User: The target is the PTS glucose transporter subunit IIA from Brachybacterium.

Target sequence: MFGFGRKKTGAAAPAADAARIDSPARGRILPLAEVPDPVFSGGLVGPGFAVDLEEGEVRAPVAGTVVMIPDTLHAVGIRAAGGAEVLVHVGVDSVTLKGEGFTARCAVGDRVEAGQVLIELDLGLLRERIPSTITPVVVSNADGYEVEGPMLEAPGGRGVLLVRPR

Starting minibinder: MPVILEIPLERGGEEKKMVFIFVREGERIYAMIMSNNPKLASLWESMIIEDLDKVKEEQVEKARELGDEEAAEIIERAFEEAKRRLQ

Computed backbone of the complex, before any changes:
Amino acid sequence: MFGFGRKKTGAAAPAADAARIDSPARGRILPLAEVPDPVFSGGLVGPGFAVDLEEGEVRAPVAGTVVMIPDTLHAVGIRAAGGAEVLVHVGVDSVTLKGEGFTARCAVGDRVEAGQVLIELDLGLLRERIPSTITPVVVSNADGYEVEGPMLEAPGGRGVLLVRPR
Amino acid sequence: MPVILEIPLERGGEEKKMVFIFVREGERIYAMIMSNNPKLASLWESMIIEDLDKVKEEQVEKARELGDEEAAEIIERAFEEAKRRLQ
């Protein structure tokens, strides 16, 4: 075990080079395993957590650059300064809404601050039309990073994941 | 057993690819299509599939509407491979 002898000395300095990933929305934070979609709950996109939405604003979980928004507006990807890419996917099977109920407040290429509103939702519509509004938040390029968490009881939904370079 | 396919894009520049994930759970196939090529951000999809051939045709058409024949060919190959491995 390399952790006992200052082994890979200096490898675990998380505060100096770590990105903190916040919950993008108000709501209960749950383990990714509870997402009712096995692509996410199986960890196949990456490690992360989910949010059971209580309000219709999806905010940037980390400062960075918007790198992905599908035409149907139900997801957004952010690349943080350290290169980690964080995907927020609103609900399950939400592509079937074809953009109805979603209003984008950002575009690919935008620089955003943590907490900045990215997508506004008609949450009532979503609850009527898709199987679940549970919203996975995953690190989609995690091979290059150590991902700590989820801290399911993070105060104010801040610092649910800690992501640092390997 | 999930089907995970990472297929390089020649036109997207070095290290660009499309990624396909398919998981059968009961009678449903859950799928994710994504790419690290910004020009293909609009092809990103997460979906529940009941008819692989129908969804394949729809996704191929979307790629062709973007004018990207390489992506269309990659989508076709990925869906055919998923069909073989899940059925």

Every structure and binding effect here is computed rather than measured.

The first candidate makes the substitutions I4D and E25K in the binder. How does it fare?

Model: Predicted binding is reduced. The binder's I4, on the first strand, grazes the target's L44, whereas D4 has no steady contact. E25, on the second strand, rests against the target's P38, which K25 hardly reaches. The whole binder shifts, making new contacts through V3, E6 and L43, but its W44 leaves the target's M68 and P70, and its P2 leaves L44. That displacement may be the cost, though either substitution could cause it. The starting design stays.

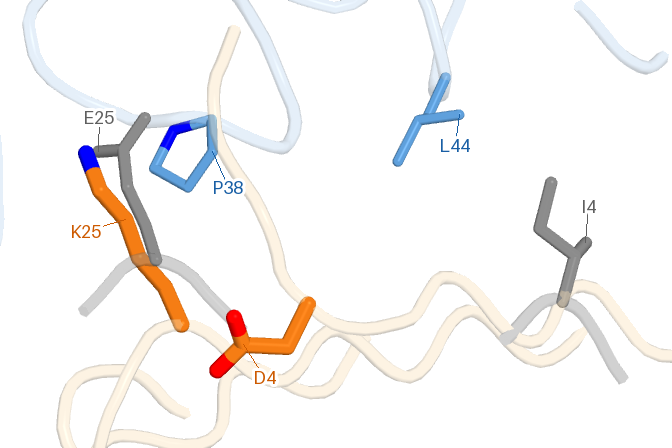
I4D and E25K near the target's P38 and L44, with old side chains in gray, new ones in orange and target residues in blue. These views use one predicted model apiece and draw its polar contacts as dashes; the description keeps to bonds found in a majority of the models.

User: What about A41E with S42R?

Model: The pair is predicted to be severely damaging. In the starting design, these small loop residues lightly touch the target, A41 at M68, I69 and P70, and S42 at P70 and D71. The candidate has no reliable pose, so its contacts are unknown. Long, charged side chains may be hard to accommodate so close to this largely nonpolar stretch. Neither is kept.

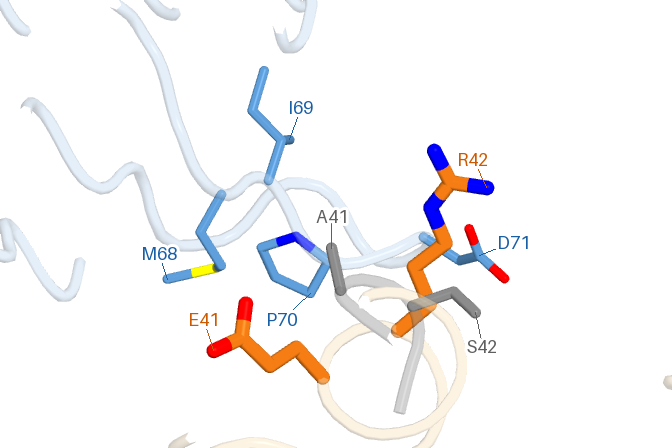
A41E and S42R laid onto the earlier design's pose, beside the target's M68, I69, P70 and D71.

User: How do M32L and E45L do together?

Model: They are predicted to be advantageous. On the binder's third strand, M32 lies against the target's F40 and V45, while L32 lies against V39 and F40, still within the same hydrophobic patch. In the loop, E45 only skims the target's V95, but L45 packs against it, and leucine is a more natural partner for valine than a carboxylate is. The binder's S46 also gains a hydrogen bond to the target's H89. The credit cannot be divided, and both substitutions enter the best design so far.

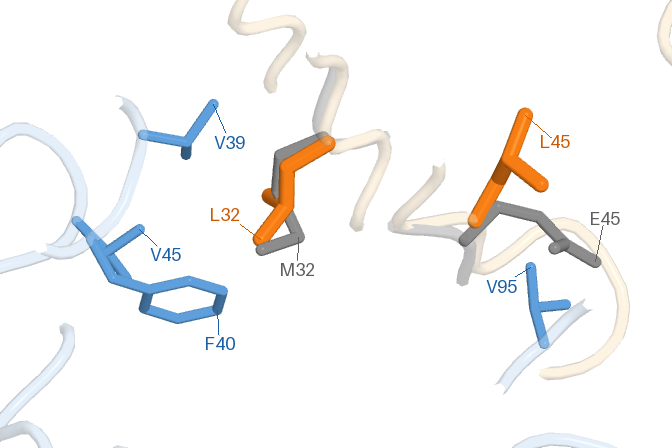
M32L and E45L with the target's V39, F40, V45 and V95.

User: And if G12D and E15D are added?

Model: Predicted binding is essentially unchanged. Both are loop positions with no steady target contact before or after, which probably explains why aspartate is tolerated. The hydrogen bond from the binder's S46 to the target's H89 disappears without an evident penalty. The best design so far stays as it is.

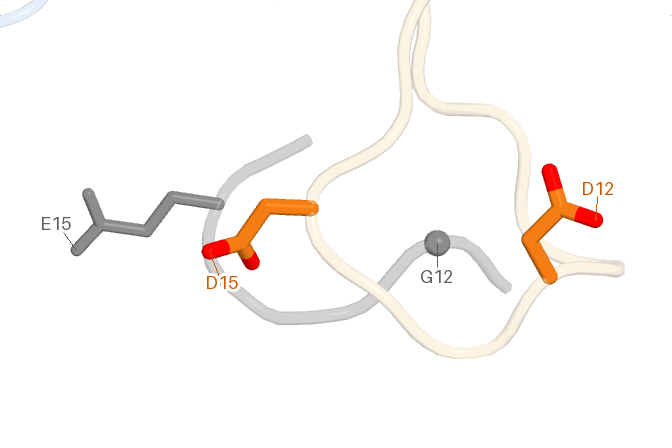
G12D and E15D, with no target residue close enough to be drawn.

User: What happens with Y30F and S46I?

Model: This candidate scores below the best design so far. F30, on the third strand, covers the target's D37 and P38 just as Y30 does. In the loop, S46 both touches the target's H89 and hydrogen bonds to it. I46 touches H89 and F40 but has no hydroxyl to offer. Meanwhile, the binder's W44 loses H74 and H89, and its L32 loses F40. The branched isoleucine may crowd its neighbors, although a role for the missing tyrosine hydroxyl cannot be excluded. Both are dropped.

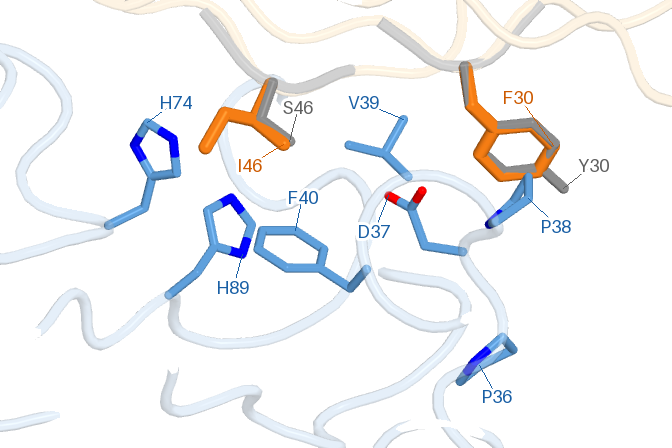
Y30F and S46I among target residues including D37, P38, F40, H74 and H89.

User: Next come E15D, S42G and M47G. What is the result?

Model: The calculation favors this combination. D15, like E15, has no steady target contact. S42 brushes the target's D71, and G42 brushes both P70 and D71. M47 lightly touches D93 and V95, and G47 only D93. Elsewhere, the binder's M34 meets the target's M68, and its S46 hydrogen bonds to H74.

Glycine removes bulk and allows backbone angles that other residues resist, so the loop may settle more easily onto the target. Since E15D is part of an earlier neutral pair, the glycines are the likelier contributors, though neither is tested alone. All three are carried forward.

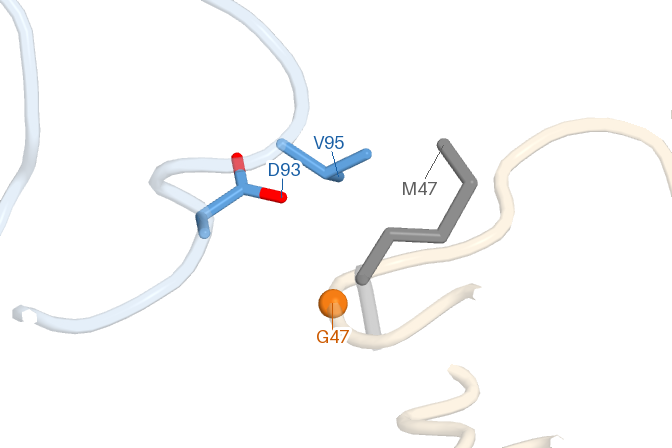
M47G beside the target's D93 and V95.

User: What do W44I and L52I do?

Model: They make the design less likely to bind, by the model. The binder's W44 spreads its ring across the target's M68, P70, A75, L87 and H89, while I44 reaches only M68 and P70. Position 52, in the binder's first helix, has no steady target contact as either residue. The likely explanation is that isoleucine, though hydrophobic, is too small to fill the tryptophan's site. The candidate is set aside.

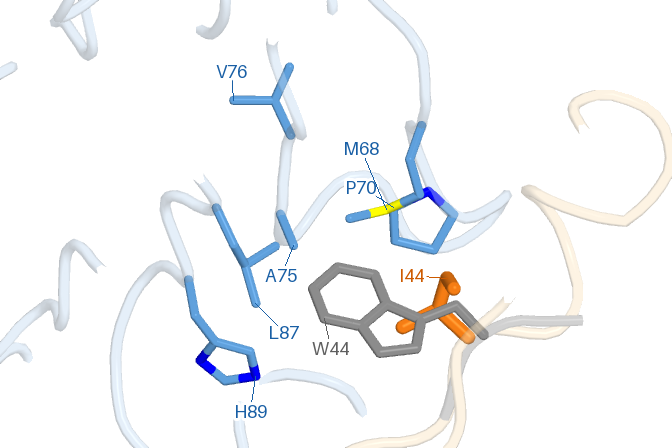
W44I with target residues including M68, P70, A75, L87 and H89.

User: How about I4V and S35T?

Model: Predicted binding is improved. V4 gives up the faint contact of I4 with the target's L44, and T35, on the third strand, grazes the target's M68 much as S35 does. The larger changes are nearby: the binder's N36 takes over from M34 against M68, and the backbone of G42 hydrogen bonds to the target's D71. The binder's S46 loses its bond to H74 and its packing against H89.

The new residues' own contacts do not explain the gain. Valine and threonine both suit strands, so they may help position the following loop indirectly. Both join the best design so far.

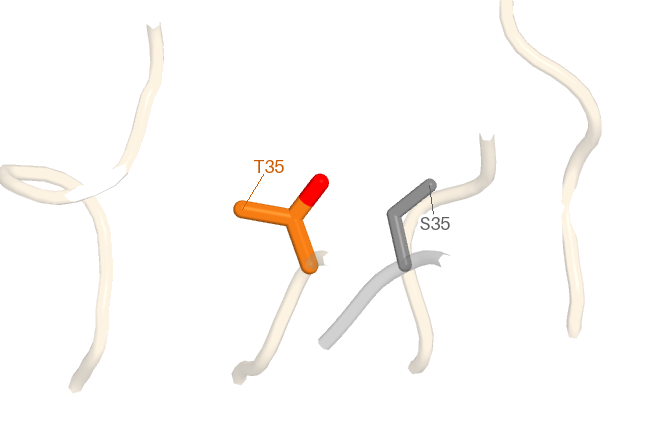
S35T, with no target residue near enough to be drawn.

User: What is the prediction for I21M with L32F?

Model: This candidate scores far below the best design so far and yields no dependable pose. Beforehand, I21 on the binder's second strand nestles against the target's V39, L44 and V45, with L32 also against V39. The replacements are hydrophobic too, so shape is the likelier problem: methionine is longer than isoleucine, and a phenylalanine ring may not fit where leucine or methionine does. Either could be responsible, and neither is retained.

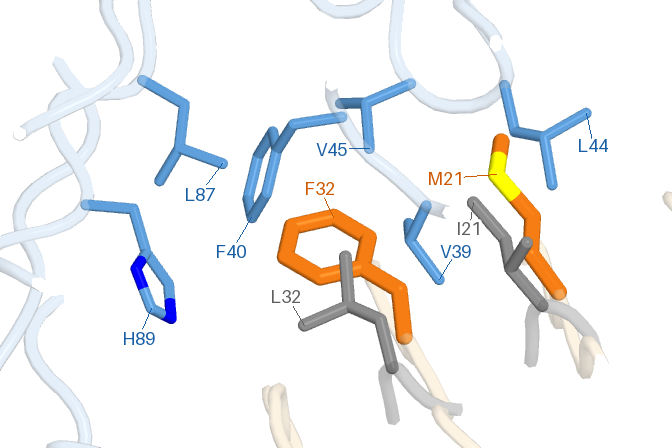
I21M and L32F with target residues including V39, F40, L44 and V45.

User: And P2V with N36V?

Model: The calculation strongly disfavors them. V2 keeps the contact that P2 makes with the target's L44. N36 lies against the target's M68, but V36 leaves it and only skims E85. The binder's A41 comes away from the target's P70, and both A41 and G42 lose their backbone hydrogen bonds to D71. Added contacts from the binder's L32, S46 and I48 apparently do not compensate. Asparagine may support a loop shape that valine does not, though P2V could share the blame. The best design so far stands.

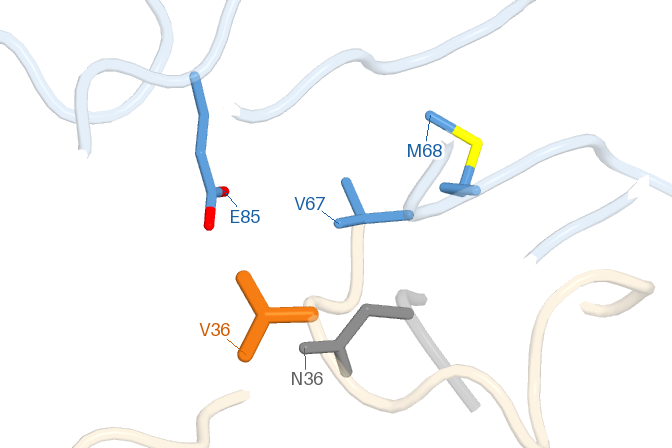
N36V near the target's V67, M68 and E85.

User: What comes of P2W and G47Y?

Model: Predicted binding is greatly reduced. W2 still rests on the target's L44. G47 sits lightly by the target's D37 and D93, whereas Y47 packs against V95. The binder's L45 also meets V95 and its S46 meets H89, but its N36 loses M68. The added packing therefore brings no net benefit. Tyrosine may distort a loop that does well with glycine, or the bulky W2 may interfere, and the contacts do not settle which. Both are discarded.

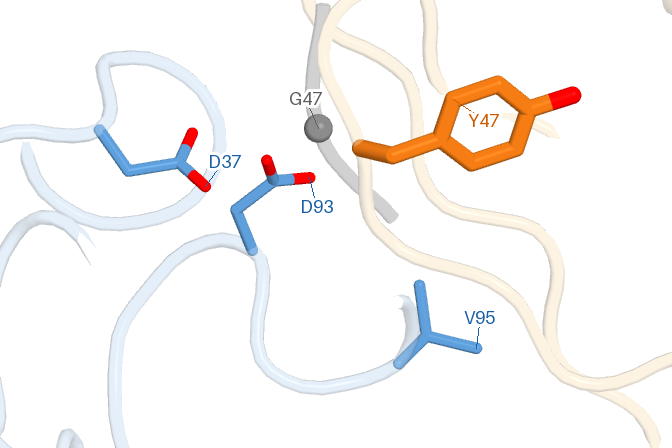
G47Y with the target's D37, D93 and V95.

User: How does the combination of T35I, N36G and A41L fare?

Model: It is predicted to be damaging. In the best design so far, T35 and N36 touch the target's M68, while A41 rests on P70 and forms a backbone-to-backbone hydrogen bond with D71. None of the replacements holds a steady target contact. The binder shifts, its G42 losing D71 and its W44 losing M68, while its S46 and I48 gain contacts with H89 and D93. Releasing the target's stretch from M68 to D71 seems to outweigh those gains. No single substitution can be blamed, and none is kept.

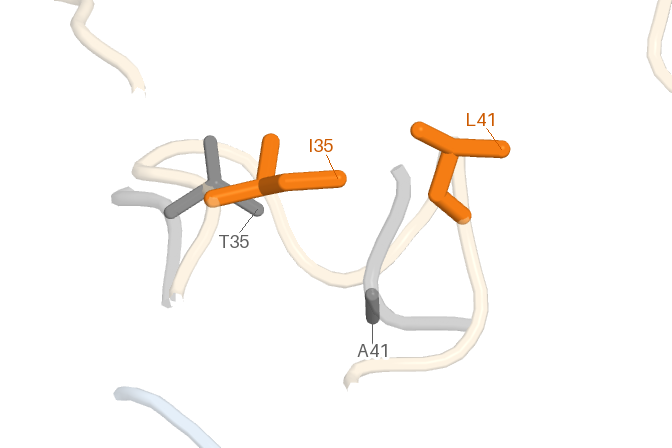
T35I and A41L, with the old binder laid onto the new pose and no target residue close enough to be drawn.

User: What about A31T and N36D?

Model: The model rates this candidate less likely to bind. T31, on the third strand, grazes the target's V39 just as A31 does. D36, however, loses the contact of N36 with the target's M68. Aspartate is nearly the same shape as asparagine, but its charge is costly to bury against methionine. Valine, glycine and aspartate at position 36 all lose M68, which suggests that asparagine suits this spot, though each comes with other changes. The binder keeps A31 and N36.

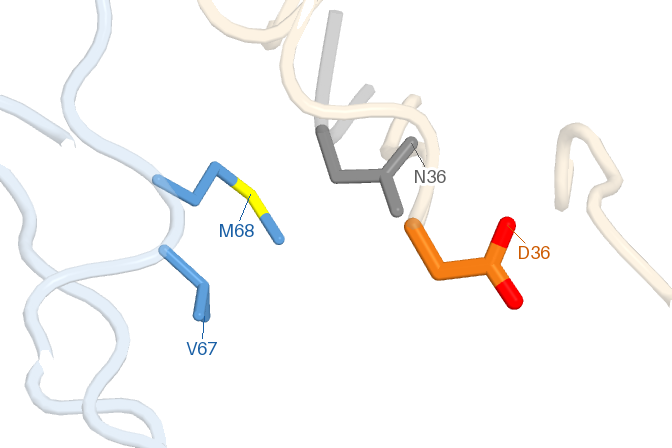
N36D beside the target's V67 and M68.

User: What is the effect of A41M and L45R?

Model: They are predicted to be tolerated, with little net change. M41 keeps the backbone hydrogen bond to the target's D71 and extends the packing from P70 to M68 and I69. R45 packs against the target's V95, presumably through its hydrocarbon stem, where L45 by now makes only light contact. The binder's S46 and I48 gain hydrogen bonds to H74 and D93, while its W44 loses A75. Position 41 can evidently hold a longer, flexible side chain with the backbone bond intact. With no clear gain, the best design so far is unchanged.

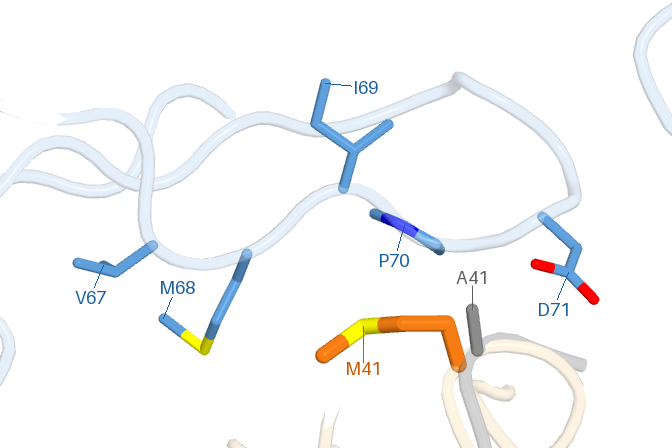
A41M with the target's V67, M68, I69, P70 and D71.

User: And E25F with G47I?

Model: This pair is heavily disfavored by the calculation. F25 rests on the target's P38 as E25 does. I47 trades the light contacts of G47 with D37 and D93 for packing against V95, which the binder's L45 also joins. But the binder's N36 leaves the target's M68, and A41 and G42 lose their backbone bonds to D71. The resemblance to the G47Y candidate suggests that bulk at position 47 pulls the loop out of place, although E25F may contribute. Neither is adopted.

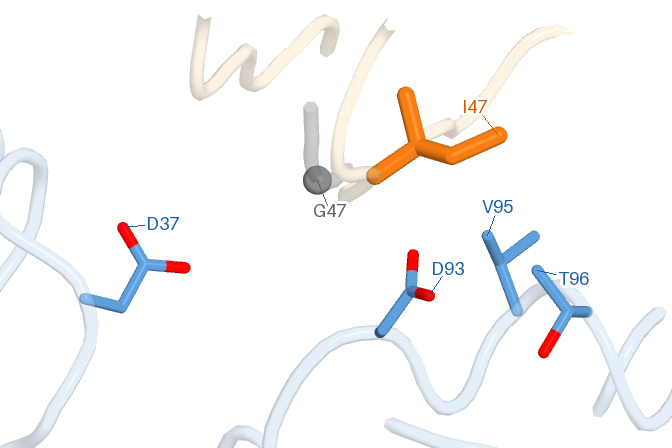
G47I with the target's D37, D93, V95 and T96.

User: Which design is best overall?

Model: It is the one reached with I4V and S35T, which also carries E15D, M32L, S42G, E45L and M47G. It scores far above the starting design, and its interface is predicted with confidence.

Final sequence: MPVVLEIPLERGGEDKKMVFIFVREGERIYALIMTNNPKLAGLWLSGIIEDLDKVKEEQVEKARELGDEEAAEIIERAFEEAKRRLQ

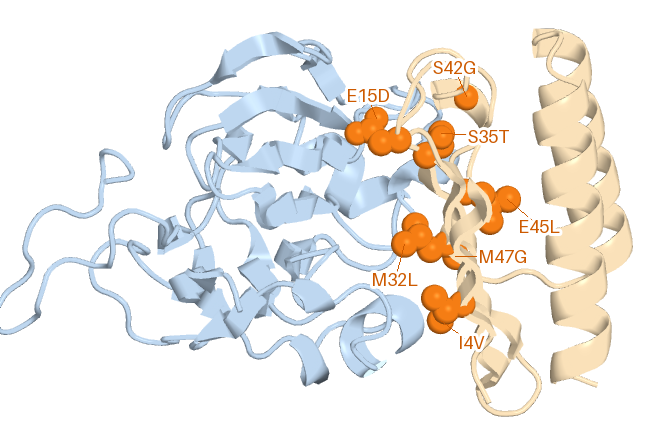
The whole final complex, with the target in pale blue, the binder in pale orange and side chains that differ from the start as orange spheres.

User: What does this target want from a binder?

Model: The predictions favor covering two neighboring surfaces. The first, formed by the target's D37, P38, V39, L44 and V45, takes the binder's sheet. It suits medium-sized aliphatic side chains at I21, V23 and L32, flanked by P2, E25 and the ring of Y30.

The second takes the binder's loop. A large aromatic, W44, spans the target's M68, P70, H74, A75 and L87. Neutral N36 rests on M68, the backbones of A41 and G42 hydrogen bond to D71, and the small hydroxyl side chain of S46 bonds to H89. Glycine is favored at binder positions 42 and 47, while position 45 accepts leucine or arginine near the target's V95.

The calculations argue against shrinking W44, replacing N36, putting long charged residues at 41 and 42 together, adding bulk at 46 or 47, or pairing M21 with F32. These lessons are inferred from combined substitutions, but extra packing repeatedly fails to improve predicted binding when the loop loses its hold on the target's stretch from M68 to D71.